# Substitutions in an antibody Fv against a DUF86 domain-containing protein

Target, a DUF86 domain-containing protein from Pseudomonadota: MERDPRSFLWDARTSADAILRYTAGKTEAAYLADDMLRAAVERHFEIIGEALNRLAKTAPDIAARIPELARAVAFRNLLIHGYATVDDPTVWRTTQEDVPGLRAIVAALLAELGDMPGPQTA

Starting Fv, numbered sequentially along each chain: VH: EVQLVQSGAEVKKPGESLKISCKGSGYDFPVYAIAWVRQMPGKGLEWMGMIIPKLSLIRYSPSFQGQVTISADKSITTAYLQWSSLKASDTAMYYCARSDEFEGIEKYYWGQGTLVTVSS VL: DIVMTQTPLSSPVTLGQPASISCRSSQSLLNNRGDNKLSWLQQRPGQPPRLLIYKASNRASGVPDRFSGSGAGTDFTLKISRVEAEDVGVYYCMQTLQVPRTFGGGTKVEIK

Backbone model:
Amino acid sequence: MERDPRSFLWDARTSADAILRYTAGKTEAAYLADDMLRAAVERHFEIIGEALNRLAKTAPDIAARIPELARAVAFRNLLIHGYATVDDPTVWRTTQEDVPGLRAIVAALLAELGDMPGPQTA
Amino acid sequence: EVQLVQSGAEVKKPGESLKISCKGSGYDFPVYAIAWVRQMPGKGLEWMGMIIPKLSLIRYSPSFQGQVTISADKSITTAYLQWSSLKASDTAMYYCARSDEFEGIEKYYWGQGTLVTVSS
Amino acid sequence: DIVMTQTPLSSPVTLGQPASISCRSSQSLLNNRGDNKLSWLQQRPGQPPRLLIYKASNRASGVPDRFSGSGAGTDFTLKISRVEAEDVGVYYCMQTLQVPRTFGGGTKVEIK
């Protein structure tokens, strides 16, 4: 049984929230100096991209309403496949420039889909 | 279905330029890496480099850095491998390949290969 | 770059008998998620390569169970329990831990 599309949105929002909390009040210099913070942020980007990739496969109409989806999935593919030494300043900029917008869209979609009507046992 | 279809065989002379192509279909082309792999006659596989088109991210093996250019055109879902001046030692089969990992399962997709022959 | 050393270079085998191919990497292929990032590829004559094994021991879709992979860290083995005529070709290990990706030199499996 495929998971409810709302669970993928929830996973993406939860990880976006974690990134925003972990980076709140920090400078780029503080981020670059903290390897545990960098690892945690990267893991949450991987979770976001995994969730949105599953959303795209199971509920493409909903996924089409997330303009940032393709970039988030590509970023996950970069991180999980070890294609490069990750450019930590680029990861930092993504947390500041892209994550708030993605979080907002995902939250709006969750509010729209709500608990009603919920997923059905087929 | 995911497909990678490469341009046809080429016969060239040393010093000529060449651009070969790999067209991807059946997937969201810009978000996945396309790699190029060389196989010289009777020899093994050599990873040349890769591109993730959505991120404009290109990486070369050190042996191929400065020797070839990897590029892509997202609008026609096509990746390219390009030489400005071919050498006889560029005679080889060239493959494009795409890999993915989804839910812990890895999949690889390979083009059919493009034979490039460089001779006087 | 991670150097991949593959032995033997050639493995002539009687039909129905086992074959074993060794691959050694110059550094550990274990990533921070506990996966050994080692793949085995098969290249039949005149064909592109195909994935047989990923993450050291997982068979790819459609790969017969006579193929098995084992090993960890720097030492890996591909085994074919009973070689069939269709198994003729060249086998490569490839590390997928980092770029540049690197391959072993290949092992030619052929029927004697």

All structures and effects on binding are computed, so they are presumably fair estimates but are not measurements.

## 1. VH E103→Y

The substitution VH E103→Y, which puts an aromatic ring in place of an acidic side chain in CDR-H3, is predicted to weaken binding. Neither the starting design nor this candidate can be placed reliably on the target, so no contact explains the result. The starting design remains the parent.

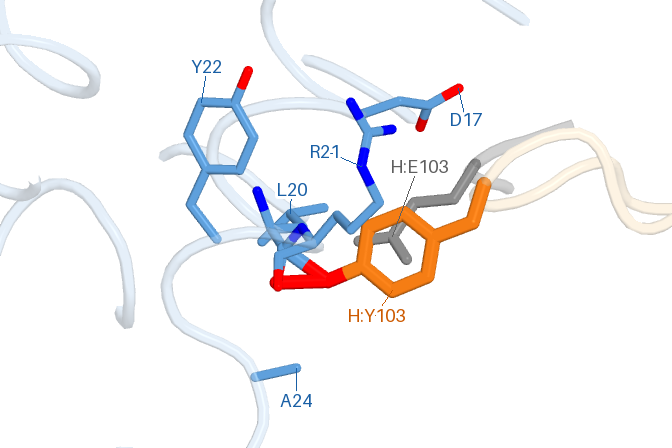
VH E103→Y, with the old binder overlaid on the new pose, the old side chain in gray, the new one in orange and target D17, L20, R21, Y22 and A24 in blue. Here and below, any dashes link polar atoms that lie close in one sampled model; the description keeps to bonds found in a majority of the models.

## 2. VH E103→A

With VH E103→A, predicted binding is weaker, and the parent is kept. Alanine removes the charge and most of the side chain, and the pose remains uncertain. Since both a larger and a smaller neutral residue fare worse, the carboxylate itself may be useful here.

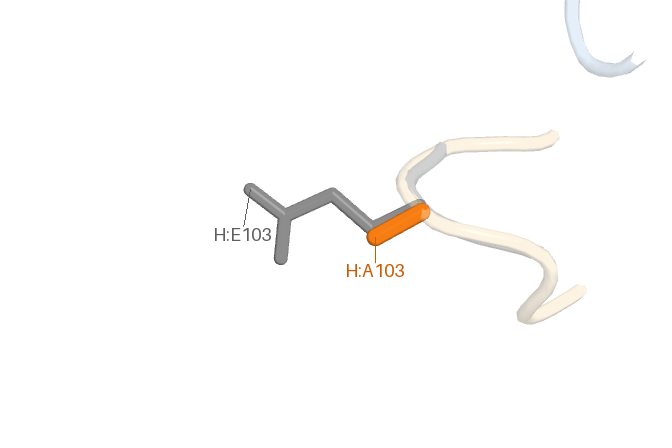
VH E103→A, with the old binder overlaid on the new pose and no target residue near enough to draw.

## 3. VH L57→Y

In CDR-H2, VH L57→Y gives weaker predicted binding and is dropped. Tyrosine is bulkier and more polar than leucine, but without a dependable pose for either design, neither property can be tied to the loss.

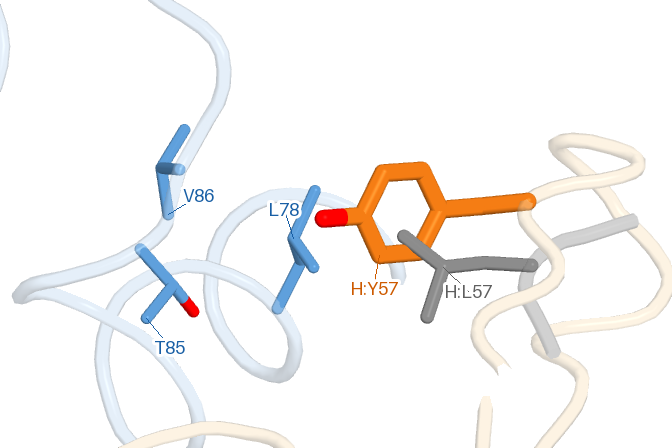
VH L57→Y with target L78, T85 and V86.

## 4. VH V31→Q

The candidate carrying VH V31→Q is predicted to bind more weakly than the parent, which stays in place. A compact hydrophobic residue in CDR-H1 becomes longer, flexible and polar. The placement of the Fv is still unresolved, leaving the structural cause unknown.

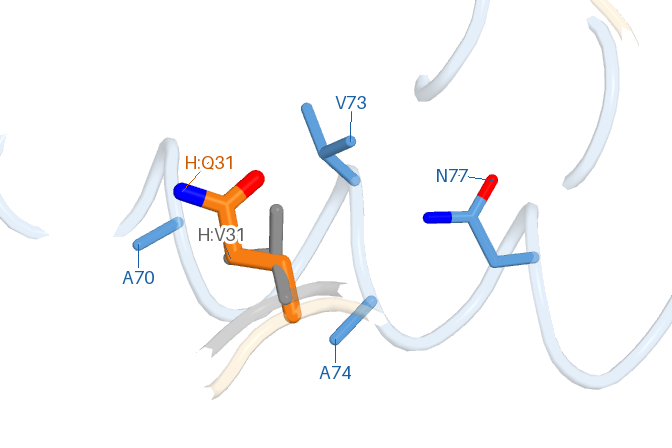
VH V31→Q with target A70, V73, A74 and N77.

## 5. VL Q98→T

VL Q98→T, in CDR-L3, is predicted to weaken binding. Threonine is polar like glutamine, but shorter and branched near the backbone. There are no trustworthy contacts to compare, and glutamine is retained.

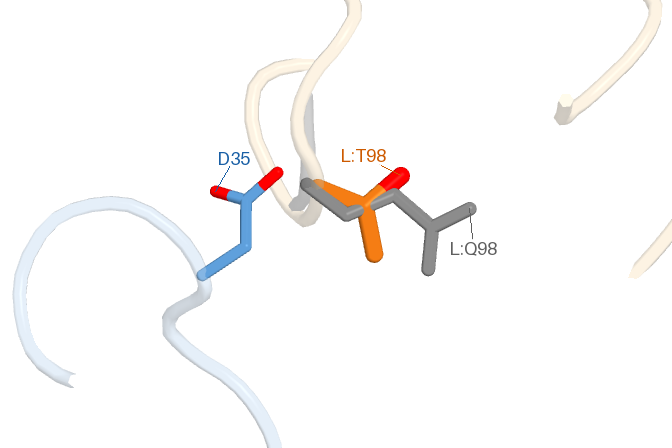
VL Q98→T with target D35, the old binder overlaid on the new pose.

## 6. VH M50→G

After VH M50→G, predicted binding is weaker, so the parent is unchanged. Glycine removes a hydrophobic side chain from CDR-H2 and frees the backbone. Either effect could be costly, but the complex is too poorly defined to distinguish them.

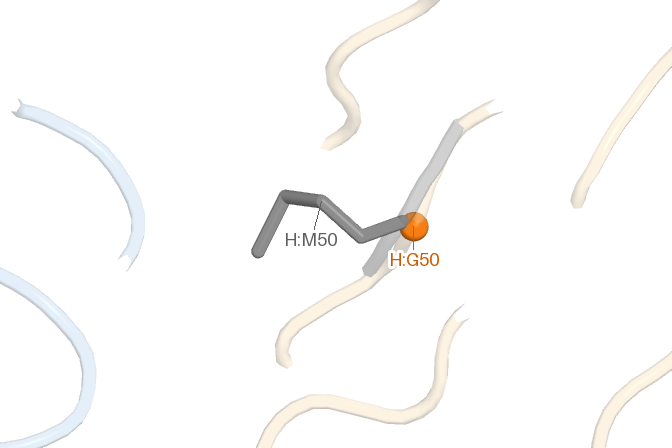
VH M50→G, with the old binder overlaid on the new pose and no target residue within drawing distance.

## 7. VH I52→L

The CDR-H2 substitution VH I52→L is predicted to strengthen binding. Whereas the parent has no reliable placement, the candidate adopts a defined pose in which VH L52 rests against target L78, a helical residue.

The two side chains are isomers, with isoleucine branching at the β carbon and leucine one carbon farther out. The gain therefore probably comes from a shape better suited to this nonpolar surface. The candidate becomes the parent.

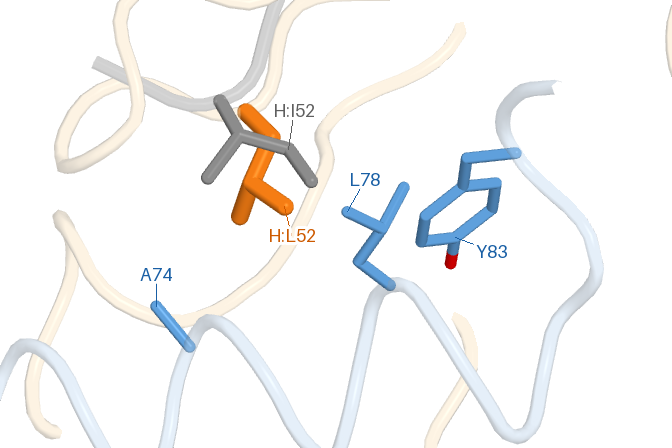
VH I52→L with target A74, L78 and Y83.

## 8. VH R59→Y

With VH R59→Y, also in CDR-H2, predicted binding is much weaker. The parent's arginine only grazes target loop residues Y83 and A84, yet the tyrosine candidate loses the defined pose. Such slight contacts do not explain so large an effect. Arginine is kept.

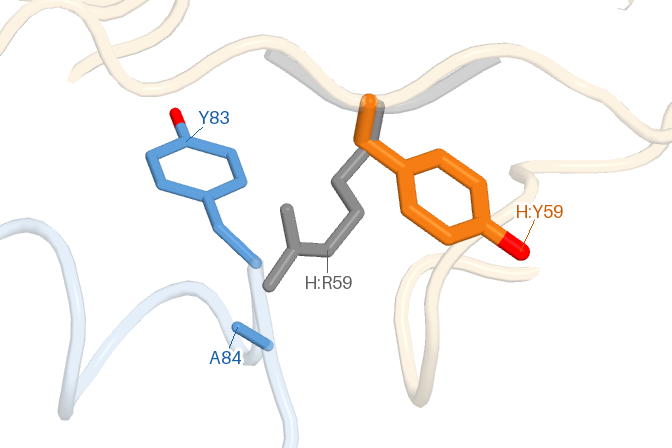
VH R59→Y with target Y83 and A84, the candidate overlaid on the parent's pose.

## 9. VH L52→Q

VH L52→Q is predicted to weaken binding greatly. Leucine lies against target L78, whereas with glutamine the Fv can no longer be positioned with confidence. An amide is probably a poor partner for this hydrophobic patch, where it would shed water with little in return. Together with the isoleucine result, this suggests that both shape and nonpolar character matter, and VH L52 stays.

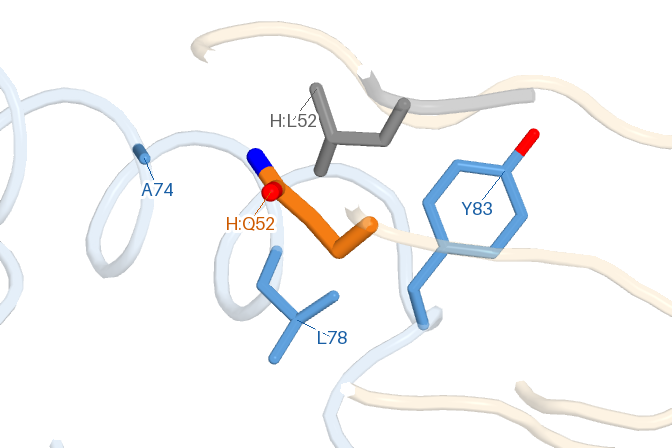
VH L52→Q with target A74, L78 and Y83.

## 10. VH E101→D

Shortening a CDR-H3 side chain through VH E101→D makes predicted binding much weaker. In the parent, the glutamate contacts target I80 and its backbone forms a hydrogen bond to target R76; the candidate has no settled pose. Aspartate preserves the charge, so the loss may reflect its shorter reach or a change in loop conformation. The substitution is not carried forward.

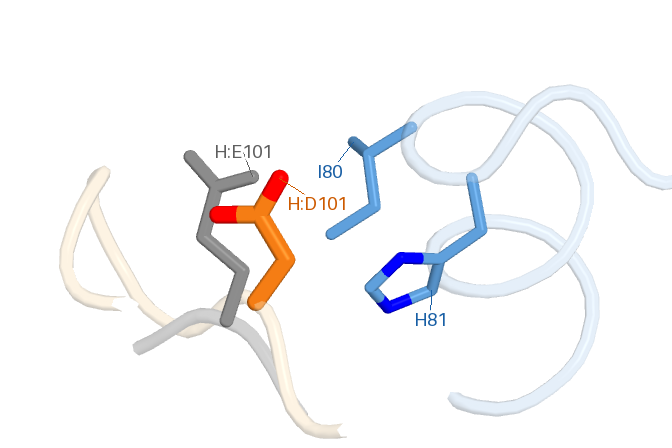
VH E101→D with target I80 and H81, the candidate overlaid on the parent's pose.

## 11. VH V31→I

For VH V31→I, predicted binding is weaker, and valine is retained. Valine sits against target A70 and A74, with a hydrogen bond from its backbone to target N77. Isoleucine keeps these interactions and also reaches target V73, so the contacts alone do not account for the decline. Glutamine also fared worse in the starting design, which suggests that there may be little room beside this helix for a larger residue.

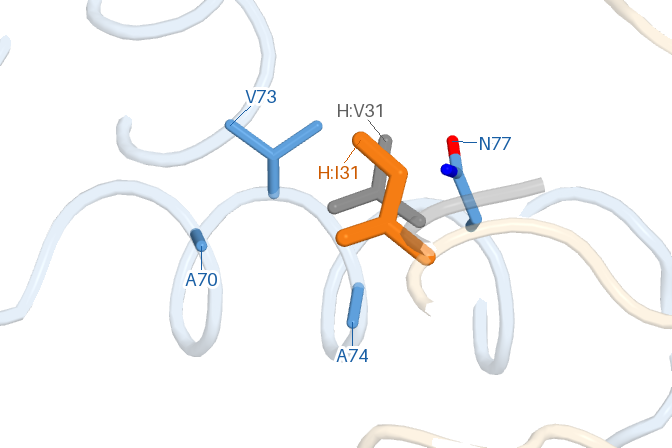
VH V31→I with target A70, V73, A74 and N77.

## 12. VL L97→I

VL L97→I leaves predicted binding essentially unchanged. Both residues make only glancing contact with target G82 from CDR-L3, which may be why the position of the branch matters so little here. The parent is kept, with its leucine.

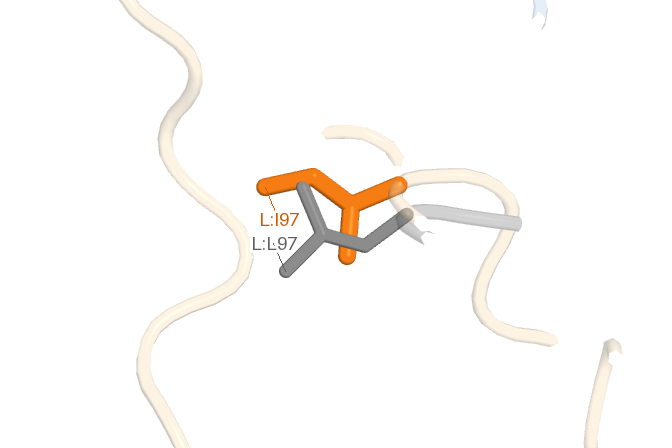
VL L97→I, with no target residue close enough to be shown.

## 13. VH F102→E

The CDR-H3 substitution VH F102→E is predicted to strengthen binding greatly. Phenylalanine leans against target R54, whereas glutamate forms a salt bridge with target K57. The neighbouring VH E103 also gains a hydrogen bond from its backbone to target E50.

Target R54 and K57 lie about a helical turn apart and present a positively charged patch, which an acidic side chain plausibly complements better than an aromatic ring does. The new backbone bond suggests that the loop also seats more favorably. This candidate becomes the parent, carrying VH I52→L + VH F102→E.

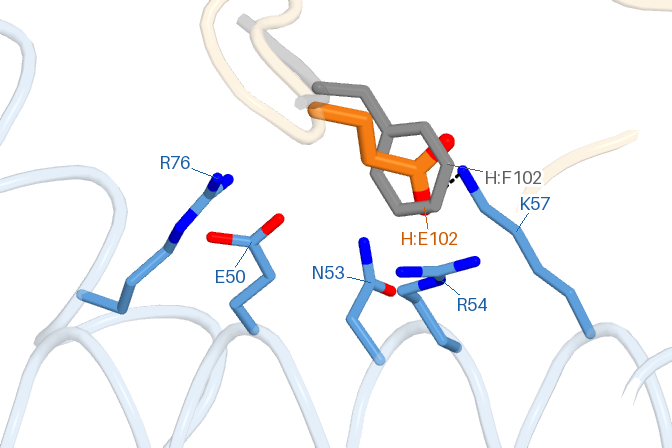
VH F102→E with target E50, N53, R54, K57 and R76.

## 14. VH E103→A

Applied to the new parent, VH E103→A gives much weaker predicted binding. Glutamate lies along target R54 and forms a salt bridge with it. Alanine preserves the backbone hydrogen bond to target E50 but gives up the interactions with R54, and elsewhere VH L57 loses contact with target A84.

The backbone bond thus appears insufficient without the charge pair. A need for the carboxylate would also fit the earlier alanine and tyrosine results, although those poses are uncertain. Glutamate is retained.

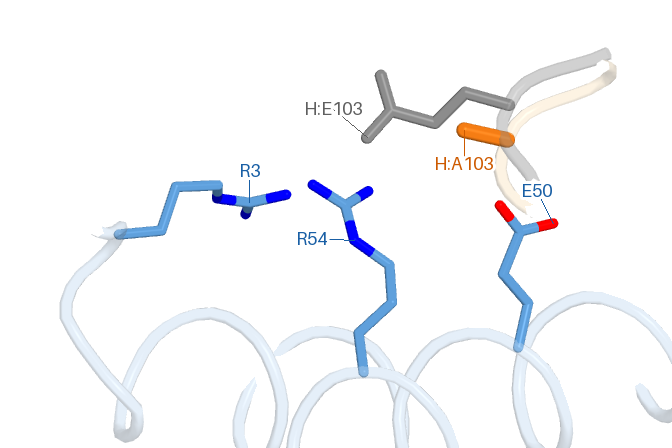
VH E103→A with target R3, E50 and R54.

## 15. VH E102→P

With VH E102→P, predicted binding weakens sharply, and the parent stands. The carboxylate that pairs with target K57 is removed, and the Fv no longer has a credible placement. Proline also restricts the backbone, so it may distort a loop whose flanking residues, VH E101 and E103, both bond to the target through their main chain.

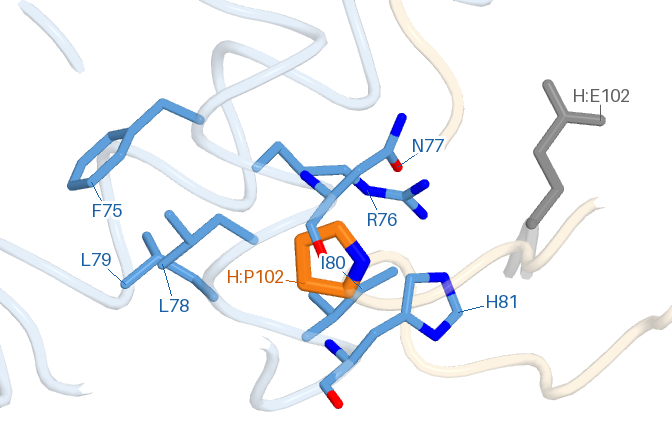
VH E102→P with target F75 through H81, the candidate overlaid on the parent's pose.

## 16. VL R101→Y

VL R101→Y, in CDR-L3, is predicted to weaken binding substantially. Arginine donates a hydrogen bond to the backbone of target H81. Tyrosine also bonds there and adds contact with target Y83. In addition, VH L55 now touches target F75, and VL V99 forms a main-chain hydrogen bond with the backbone of target G82.

These gains do not explain the outcome, and they show that a more extensive interface need not be a more favorable one. The charge or flexibility of arginine may matter in ways the contacts do not reveal. The parent is kept.

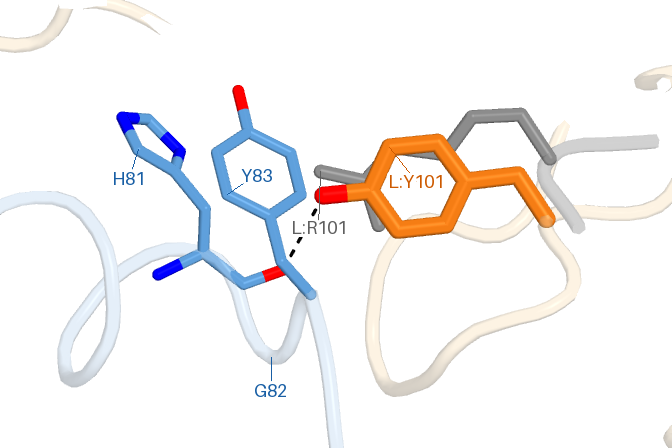
VL R101→Y with target H81, G82 and Y83.

## 17. VH E102→Y

The candidate with VH E102→Y has weaker predicted binding and is not adopted. Tyrosine rests against target R54 and K57, but the salt bridge to K57 is lost, as is the bond from the VH E103 backbone to target E50. This resembles the earlier arrangement with phenylalanine. An aromatic ring apparently fits beside these long basic side chains without matching the benefit of an opposite charge.

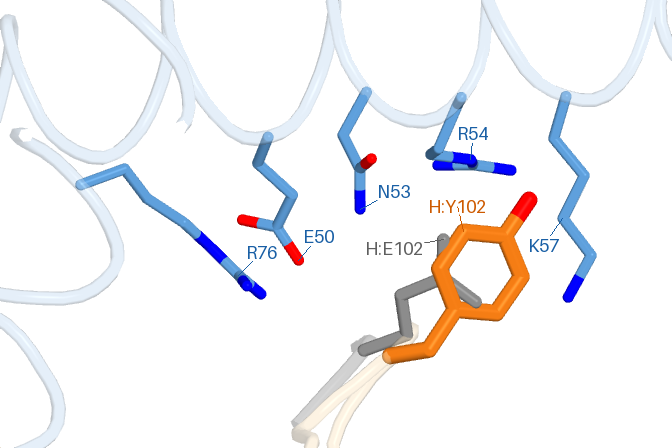
VH E102→Y with target E50, N53, R54, K57 and R76.

## Final design and target preferences

The best design is candidate 13, VH I52→L + VH F102→E. Its predicted binding is much stronger than that of the starting Fv, and its interface is modelled with confidence.

Final sequence: VH: EVQLVQSGAEVKKPGESLKISCKGSGYDFPVYAIAWVRQMPGKGLEWMGMILPKLSLIRYSPSFQGQVTISADKSITTAYLQWSSLKASDTAMYYCARSDEEEGIEKYYWGQGTLVTVSS VL: DIVMTQTPLSSPVTLGQPASISCRSSQSLLNNRGDNKLSWLQQRPGQPPRLLIYKASNRASGVPDRFSGSGAGTDFTLKISRVEAEDVGVYYCMQTLQVPRTFGGGTKVEIK

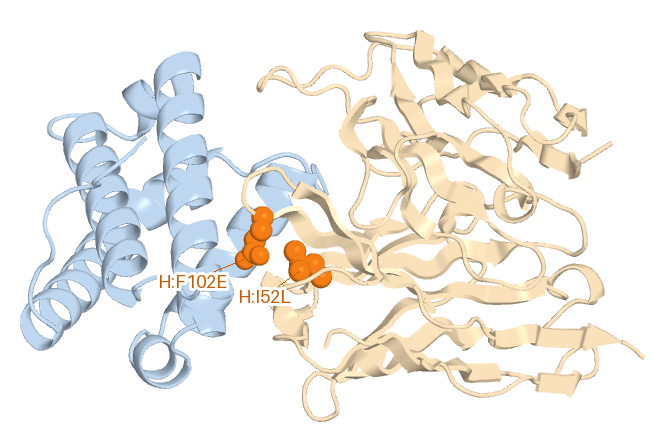
The whole final complex, with the target in pale blue, the Fv in pale orange and the side chains from VH I52→L + VH F102→E as orange spheres.

The predictions favor an acidic CDR-H3 facing the target's basic helical residues. VH E102 pairs with target K57 and VH E103 with target R54, while VH E101 contacts target I80 and bonds through its backbone to target R76. Glutamate outperforms every alternative tried at these positions, including aspartate at VH 101.

The nonpolar surface running from target A70 to L78, together with the loop residues Y83 and A84, appears to suit aliphatic side chains of particular shapes. Valine is preferred at VH 31 and leucine at VH 52, although the latter is not among the main contacts of the final complex. VH K54, L55 and L57 lie along this surface, and target Y83 is met by VH A33, M50 and L57 and by VL V99.

Polar interactions complete the site. VL R101 bonds to the backbone of target H81, and arginine is strongly preferred to tyrosine both there and at VH 59, for reasons the contacts leave open. VH Y32 bonds to target N53 and VL R33 pairs with target E46, though neither position is tested by substitution.

Overall, the predictions favor keeping the CDR-H3 glutamates and the arginines at VH 59 and VL 101, while avoiding proline at VH 102, a polar residue at VH 52, extra bulk at VH 31 and aromatic rings in place of these charged side chains.